Researcher: The target is shikimate kinase from Balneolaceae: MNVNIKPIKQAVFLCGMMGSGKTTVGKELAKLLNVSFHDLDRLIEQRTGNSIPEIFKTEGEEAFRKIERETILDVTASLSGVIALGGGSLQNQHLTDHIKLNGWLVFIQTPIDDIAERLHRKDGRPMIAENSAEKSDLFDKISSLMEQRIPYYSQAHLTIKTGDLTPPKIAAVIVDKLAFYEQRHRS

The starting binder is: MEELLRELRELLKDEPKSLDEFIENIEELLEEAEANGAEFDEDDRMTLIFLVRAALKEMVKNKEISEEKAREIFRLFEAILEAYIEESEERQ

Structure prediction before any mutation:
Amino acid sequence: MNVNIKPIKQAVFLCGMMGSGKTTVGKELAKLLNVSFHDLDRLIEQRTGNSIPEIFKTEGEEAFRKIERETILDVTASLSGVIALGGGSLQNQHLTDHIKLNGWLVFIQTPIDDIAERLHRKDGRPMIAENSAEKSDLFDKISSLMEQRIPYYSQAHLTIKTGDLTPPKIAAVIVDKLAFYEQRHRS
Amino acid sequence: MEELLRELRELLKDEPKSLDEFIENIEELLEEAEANGAEFDEDDRMTLIFLVRAALKEMVKNKEISEEKAREIFRLFEAILEAYIEESEERQ
């Protein structure tokens, strides 16, 4: 037990685009807090026995979103710790409100250019565009998704602009802010 | 700010009779605090949000309100507080 880390009793949910660094920040944050780390997409795959692409292919988007909502409800009822949400997990205002009532929602805001570069290189070199048209198409897709999702991401209790900060530094900022908020009300 | 936190704790001890009554009481508390010279920054906003969330979750645990009602109240509180802070910054 690390007695030098003030406890954060509430669950911490990380939101942001794929490629924003949520998973890396989330693992560092869980380490600092000495709590478990969970990736929602992995929880869904473990519970269903299928990959997310396979769920979409065989059962469709509506079925996936239903499974995702049910998994979020279970996580909010039964888990504490750090949970990295999927990029589209904040599906509507109702689910966003539910998450925020049951824990801290933190938006990891990474510039779209950086996200595009990270996704371009994610699987070694298999996703690197071979020409400018493919690279521009990826950027446009990421921008469109961000526009669709930012109305929910911006509702987070805390937004961290990543800039040049390292994942450990980002995690430390999150700990400092949330611990302060939780301790202040207890006095 | 500390006086506002105390008054807010007192307001949240009892189940509100209606959502409209809750909203009016919150707006009155914020207006009174500002009239008494309170200024709110982002840390103050977050502390108030945490206090209200904790109270609502306790009320749900005690079956005084449904979880669905708690989500609605919490969202409205966040919206009111954000709007009030923005308007307060413009009143100078």
């Amino acid at each position: 037990m690390n007695v030098n880390i003030k406890p954060i009793k509430q669950a911490v949910f990380l939101c942001g685009m794929m490629g924003s660094g949520k998973t890396t920040v989330g693992k560092e944050l869980a380490k600092l807090l000495n709590v478990s780390f969970h990736d929602l997409d992995r929880l869904i795959e473990q519970r269903t026995g299928n990959s997310i692409p396979e769920i979409f292919k065989t059962e469709g988007e509506e079925a996936f979103r239903k499974i995702e909502r049910e998994t979020i409800l279970d996580v909010t009822a039964s888990l504490s710790g750090v949970i990295a949400l999927g990029g589209g997990s904040l599906q509507n205002q109702h689910l966003t409100d539910h998450i925020k009532l049951n824990g801290w929602l933190v938006f990891i805001q990474t510039p779209i250019d950086d996200i595009a570069e990270r996704l371009h290189r994610k699987d070694g070199r298999p996703m690197i565009a071979e020409n400018s048209a493919e690279k521009s198409d990826l950027f446009d897709k990421i921008s469109s998704l961000m526009e669709q999702r930012i109305p929910y991401y911006s509702q987070a209790h805390l937004t961290i602009k990543t800039g040049d900060l390292t994942p450990p530094k980002i995690a430390a900022v999150i700990v400092d802010k949330l611990a302060f908020y939780e301790q202040r009300h207890r006095s | 700010m500390e006086e506002l936190l105390r008054e807010l704790r007192e307001l949240l001890k009892d189940e509100p009779k209606s959502l409209d009554e809750f909203i009016e009481n919150i707006e009155e508390l914020l207006e009174e605090a500002e009239a008494n010279g309170a200024e709110f920054d982002e840390d103050d906003r977050m502390t108030l949000i945490f206090l209200v969330r904790a109270a609502l979750k306790e009320m749900v645990k005690n079956k005084e309100i449904s979880e669905e009602k708690a989500r609605e109240i919490f969202r409205l509180f966040e919206a009111i507080l954000e709007a009030y802070i923005e308007e307060s910054e413009e009143r100078q």

Modeller: Every structure and every change in binding described here is a computer prediction, with nothing measured at the bench.

Researcher: The first trial changes the binder with M46N and F50H in helix 3 and E78F in helix 4. What happens?

Modeller: The starting binder has no reliable placement, so the old residues have no known partners. The variant ranks lower and is also unplaced, leaving no contacts to explain why.

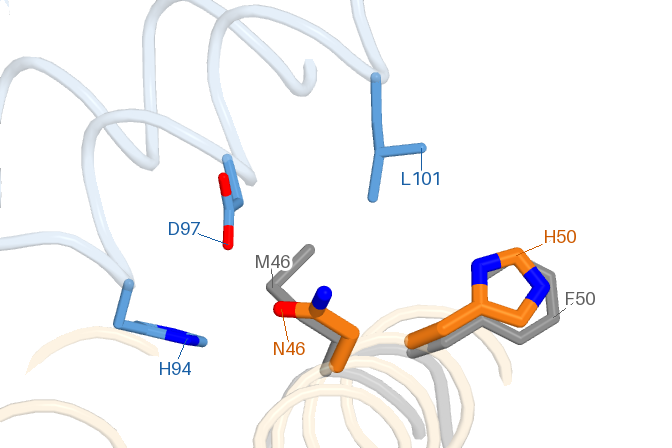
F50H and M46N near target H94, D97 and L101, with the old binder overlaid on the new pose: old side chains gray, new orange, target residues blue. Each close-up shows one of several predicted models, with close polar atoms joined by dashes; a bond that most other predictions lack is treated as absent in the text.

Researcher: What about T47Y in helix 3 with A70W in helix 4?

Modeller: This scores below the start. Both side chains grow, but without a trustworthy pose the cause is unclear.

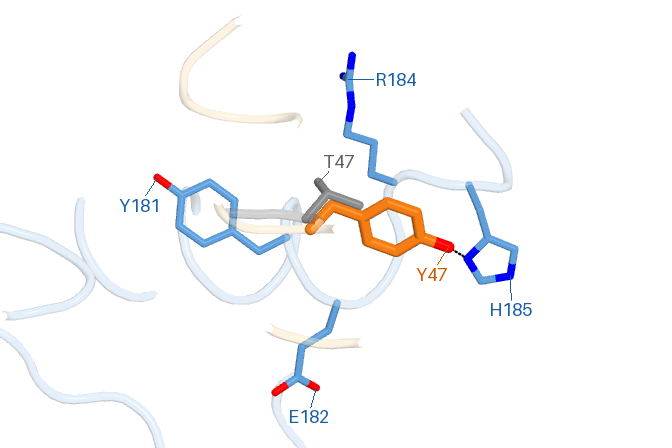
T47Y with target Y181, E182, R184 and H185.

Researcher: And M46N with A54M, both in helix 3?

Modeller: That ranks far better and becomes the baseline, with a defined pose. Binder N46 rests against target W104, H157 and Y181, hydrogen-bonding to Y181 and the H157 backbone, while M54 only grazes target Q10. The amide plausibly anchors the helix, though M46N was not enough in the first trial's combination.

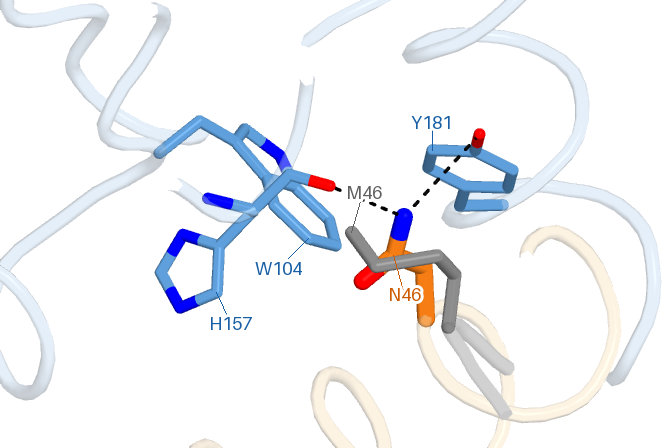
M46N with target W104, H157 and Y181.

Researcher: Next come E31R and T47V. E31, in helix 2, has no lasting partner; T47 hydrogen-bonds to target R184.

Modeller: The pair ranks about level, so the baseline stays. R31 remains free, and V47 packs against target F180, Y181 and R184. That gain may be offset by losing the hydrogen bond, binder D44's salt bridge to R184 and binder D43's contact with F180.

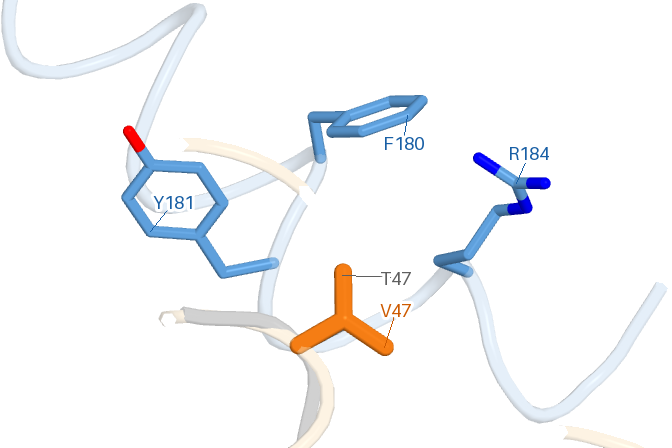
T47V with target F180, Y181 and R184.

Researcher: What of R9N and E78Q? R9, in helix 1, hydrogen-bonds to the target's H185 backbone; E78 forms a salt bridge with target K100 and a hydrogen bond with H157.

Modeller: They rank far worse, and the pose becomes uncertain. Glutamine cannot form that salt bridge, a plausible cause, but R9N may contribute.

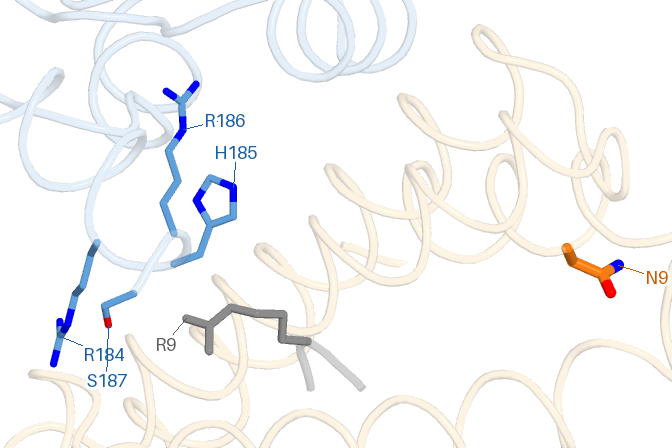
R9N overlaid on the earlier pose, with target R184, H185 and R186.

Researcher: Then F50H, E67Y and E78F? F50 lies against target Q10, W104, E182 and H185, E67 brushes H98, L101 and N102, and E78 pairs with K100.

Modeller: The result scores far below the baseline, with no dependable pose. Losing the acid opposite K100 is again a suspect, though these changes cannot be separated.

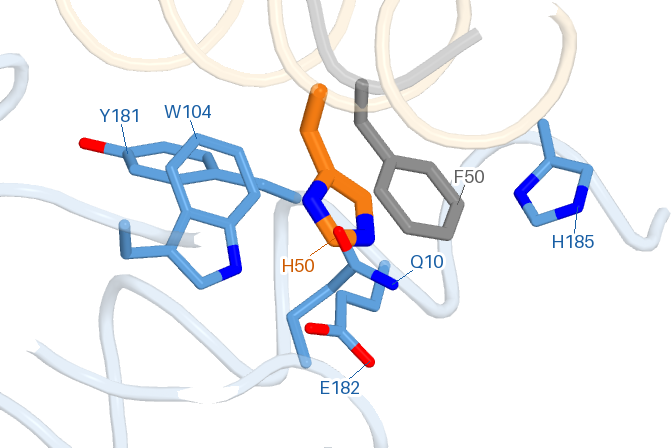
F50H overlaid on the earlier pose, with target Q10, W104 and E182.

Researcher: How about T47V with F74N? T47 bonds to target R184, and F74, in helix 4, contacts K100 and L101.

Modeller: This ranks higher, and both carry forward. V47 again meets target F180, Y181 and R184. N74 keeps only L101, which binder A70 and R71 now also pack against. Since T47V was neutral alongside E31R, F74N is the likelier contributor, perhaps letting helix 4 settle closer.

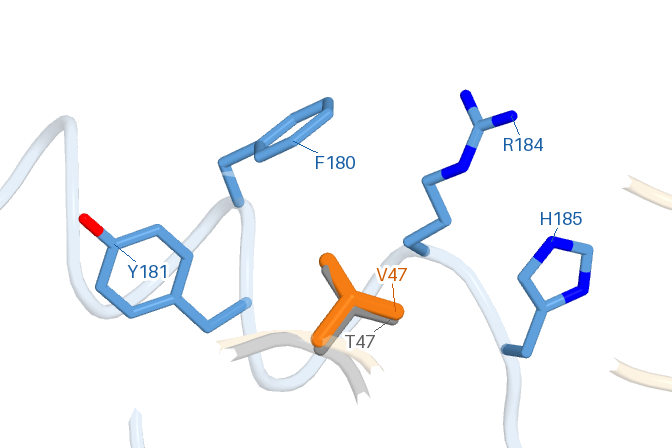
T47V with target F180, Y181, R184 and H185.

Researcher: Take R45W, F50Y and R53A in helix 3. R45 hydrogen-bonds to the target's H157 backbone and F50 covers W104. R53 bonds to target Q10 and the K100 and G103 backbones while lying across L101 and W104.

Modeller: The ranking is far worse, and the placement is lost. Removing both arginines probably strips away hydrogen bonds that position the helix.

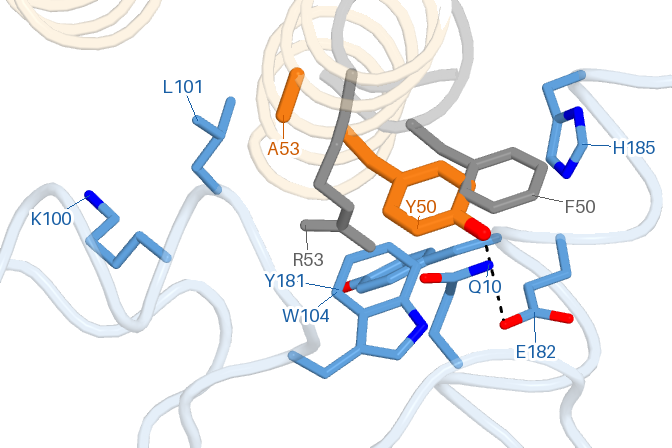
F50Y and R53A with target Q10, K100, L101 and W104.

Researcher: And N46E, R53K and E78L? The old residues bond to target H157 and Y181, to Q10 and the backbone around K100, and to the K100 side chain, respectively.

Modeller: They rank far lower, without a reliable pose. Any could be responsible: glutamate lacks the amide's hydrogen-bond donor, lysine lacks arginine's branched tip, and leucine has no charge.

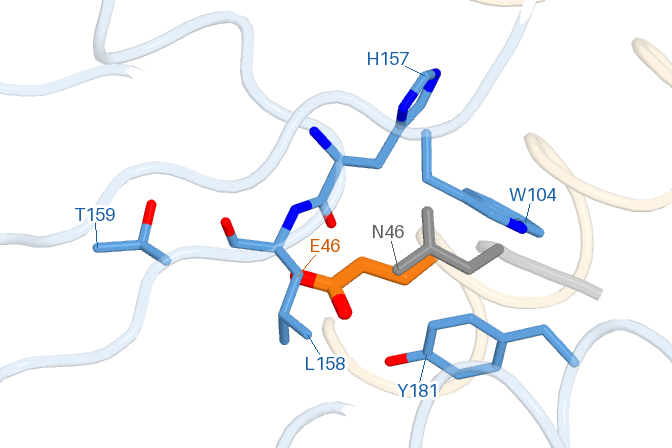
N46E overlaid on the earlier pose, with target W104, H157 and Y181.

Researcher: What about R53S with K57I? R53 has those backbone bonds, and K57, one turn along, touches target L101 and hydrogen-bonds to N102.

Modeller: This scores far below the baseline and cannot be placed with confidence. Serine is probably too short to reach the target backbone, and isoleucine's side chain cannot hydrogen-bond.

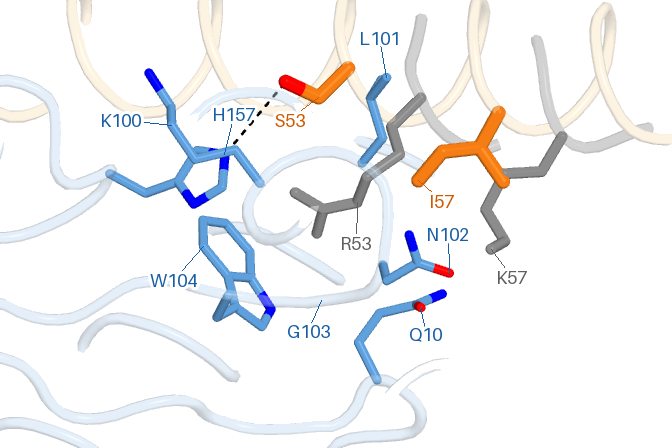
R53S and K57I with target K100, L101, N102 and G103.

Researcher: Now E2L, A70G and R71P. E2, in helix 1, bonds to target R184 and H185, and A70 touches L101. R71 lies along target H94, D97, H98 and L101, hydrogen-bonding to H94.

Modeller: Together they rank far worse, leaving no clear pose. Adjacent glycine and proline likely destabilize helix 4, and E2's salt bridge goes too.

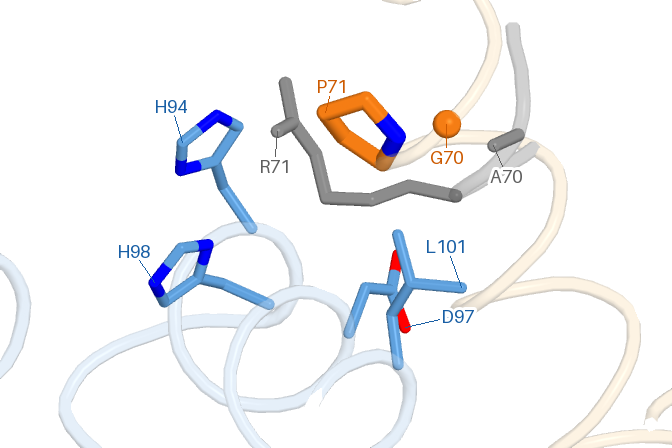
R71P and A70G overlaid on the earlier pose, with target H94, H98 and L101.

Researcher: How do R9K, L56W and R71H fare? R9 now just brushes target H185 and S187, L56 in helix 3 grazes L101, and R71 spans H94 to L101.

Modeller: They rank far lower, with the pose unresolved. Tryptophan may crowd the interface, or histidine may fit poorly where a flexible chain lay.

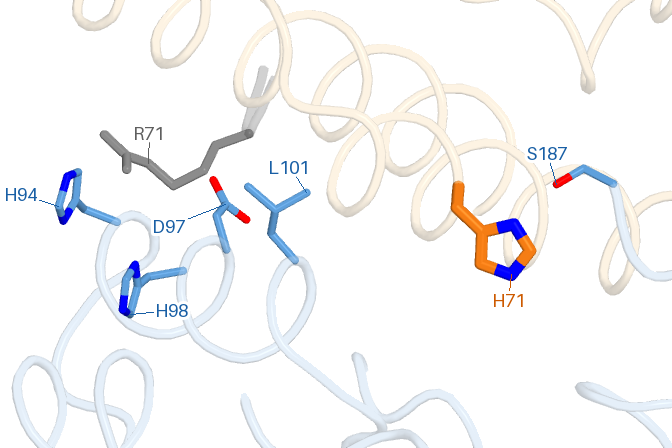
R71H overlaid on the earlier pose, with target H94, D97, H98 and L101.

Researcher: And M1L with R71M? M1, at the binder's tip, skims target R184, and R71 bonds to H94.

Modeller: The ranking is essentially unchanged, so neither is kept. L1 has no stable contact. M71 preserves arginine's packing, while binder E68 now hydrogen-bonds to target H94. Position 71 apparently needs no positive charge.

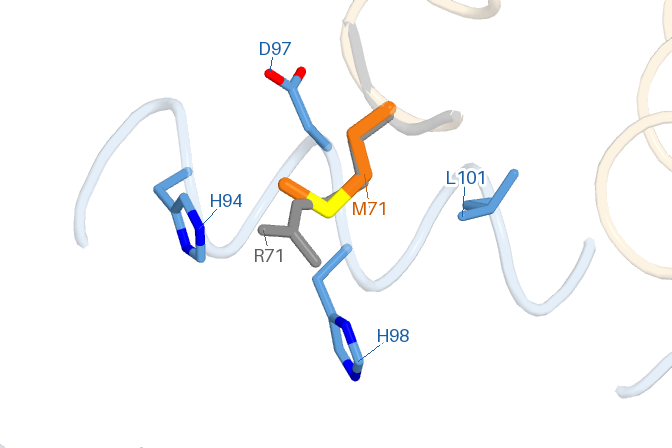
R71M with target H94, D97, H98 and L101.

Researcher: What of L5I, E67Y and R71L? L5, in helix 1, contacts target H185, E67 brushes H98, L101 and N102, and R71 lies along H94 to L101.

Modeller: This scores above the baseline and replaces it. Y67 packs against target H98 and L101 and hydrogen-bonds to H98 and N102. L71 covers H94, D97 and L101, binder E68 bonds to H94, and I5 loses contact. Tyrosine's ring and hydroxyl plausibly help, though no trial isolates them. Its earlier setback may have come from its companions.

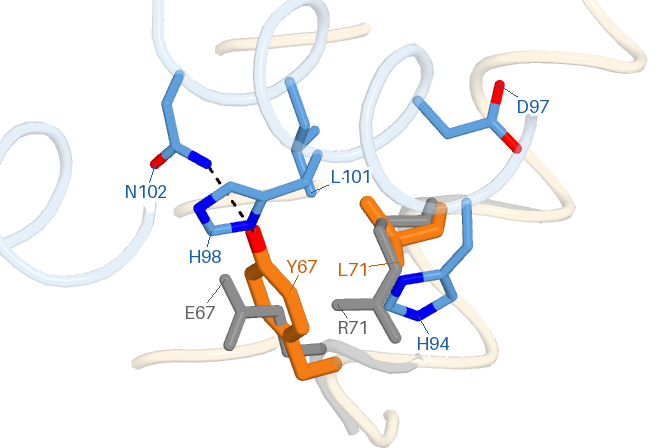
R71L and E67Y with target H94, H98, L101 and N102.

Researcher: Then R45Q, R53H and N74Q? R45 bonds to the target's H157 backbone, R53 to Q10 and the K100 and G103 backbones, and N74 touches L101.

Modeller: These rank worse, though a pose survives. Q45 loses contact. H53 bonds to the target's K100 and L101 backbones but gives up Q10, W104 and the G103 bond. Q74 adds backbone bonds to target D97 and L101, apparently too little to compensate.

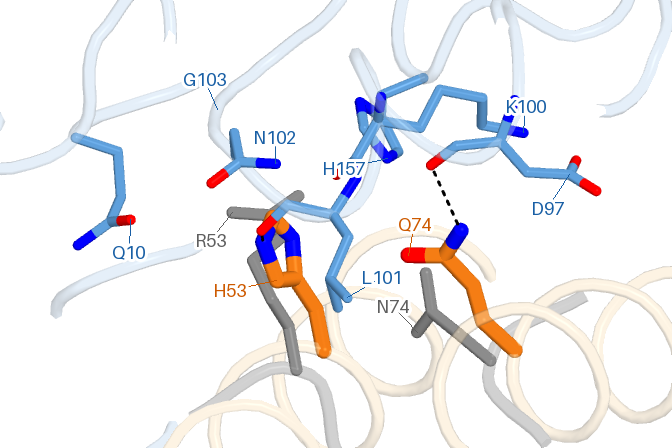
R53H and N74Q with target D97, K100, L101 and G103.

Researcher: And F50H, L51A and A70V? F50 contacts target Q10, W104 and E182, neighbouring L51 has no steady partner, and A70 now only grazes L101.

Modeller: The set ranks better and is kept. H50 retains the same partners, A51 stays free, and V70 packs against target L101, although binder R53 loses its Q10 bond. Valine's extra nonpolar bulk may help, but the credit cannot be assigned. F50H is tolerated here, casting further suspicion on E78F, its companion in both earlier setbacks.

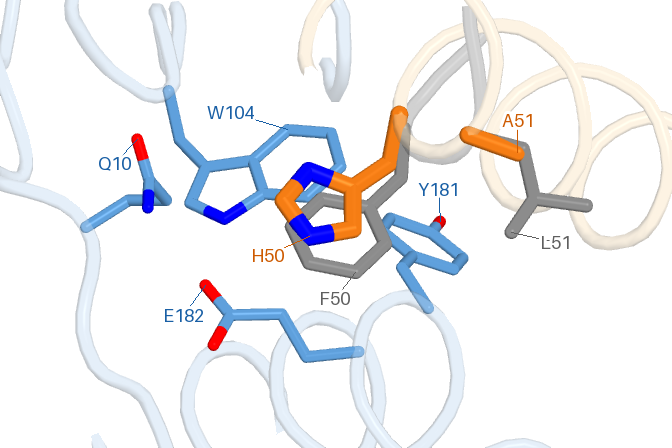
F50H and L51A with target Q10, W104, Y181 and E182.

Researcher: Which design is best overall?

Modeller: That one, which ranks far above the start and has a confidently predicted interface. It carries L5I, M46N, T47V, F50H, L51A, A54M, E67Y, A70V, R71L and F74N: MEELIRELRELLKDEPKSLDEFIENIEELLEEAEANGAEFDEDDRNVLIHAVRMALKEMVKNKEISYEKVLEINRLFEAILEAYIEESEERQ

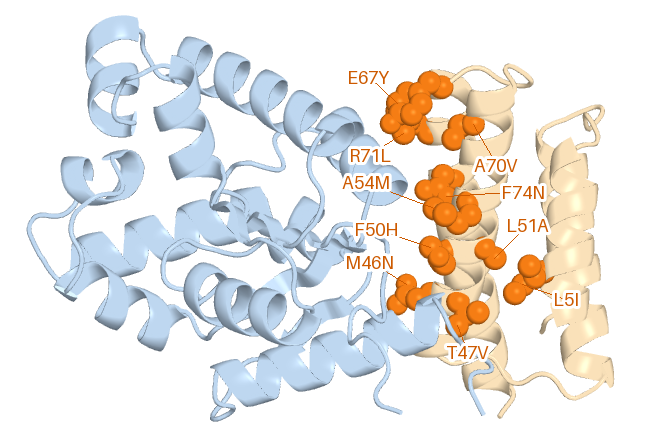
The final complex, with the target pale blue, the binder pale orange and side chains differing from the start as orange spheres.

Researcher: What does this target want from a binder?

Modeller: The predictions favor an interface carried by helices 3 and 4. On helix 3, that means an amide at 46 for target H157 and Y181, valine at 47 against F180 and Y181, and a ring at 50 over W104. Long hydrogen-bond donors at 45, 53 and 57 reach the target's backbone and N102.

On helix 4, they favor surrounding target L101 with tyrosine at 67, nonpolar side chains at 70 and 71, and a compact asparagine at 74. Binder D43, R75 and E78 supply salt bridges to target K177, D97 and K100, respectively.

They argue against putting glycine and proline in helix 4, or replacing R53 or E78. Every variant that did so ranked lower, though always with other changes alongside.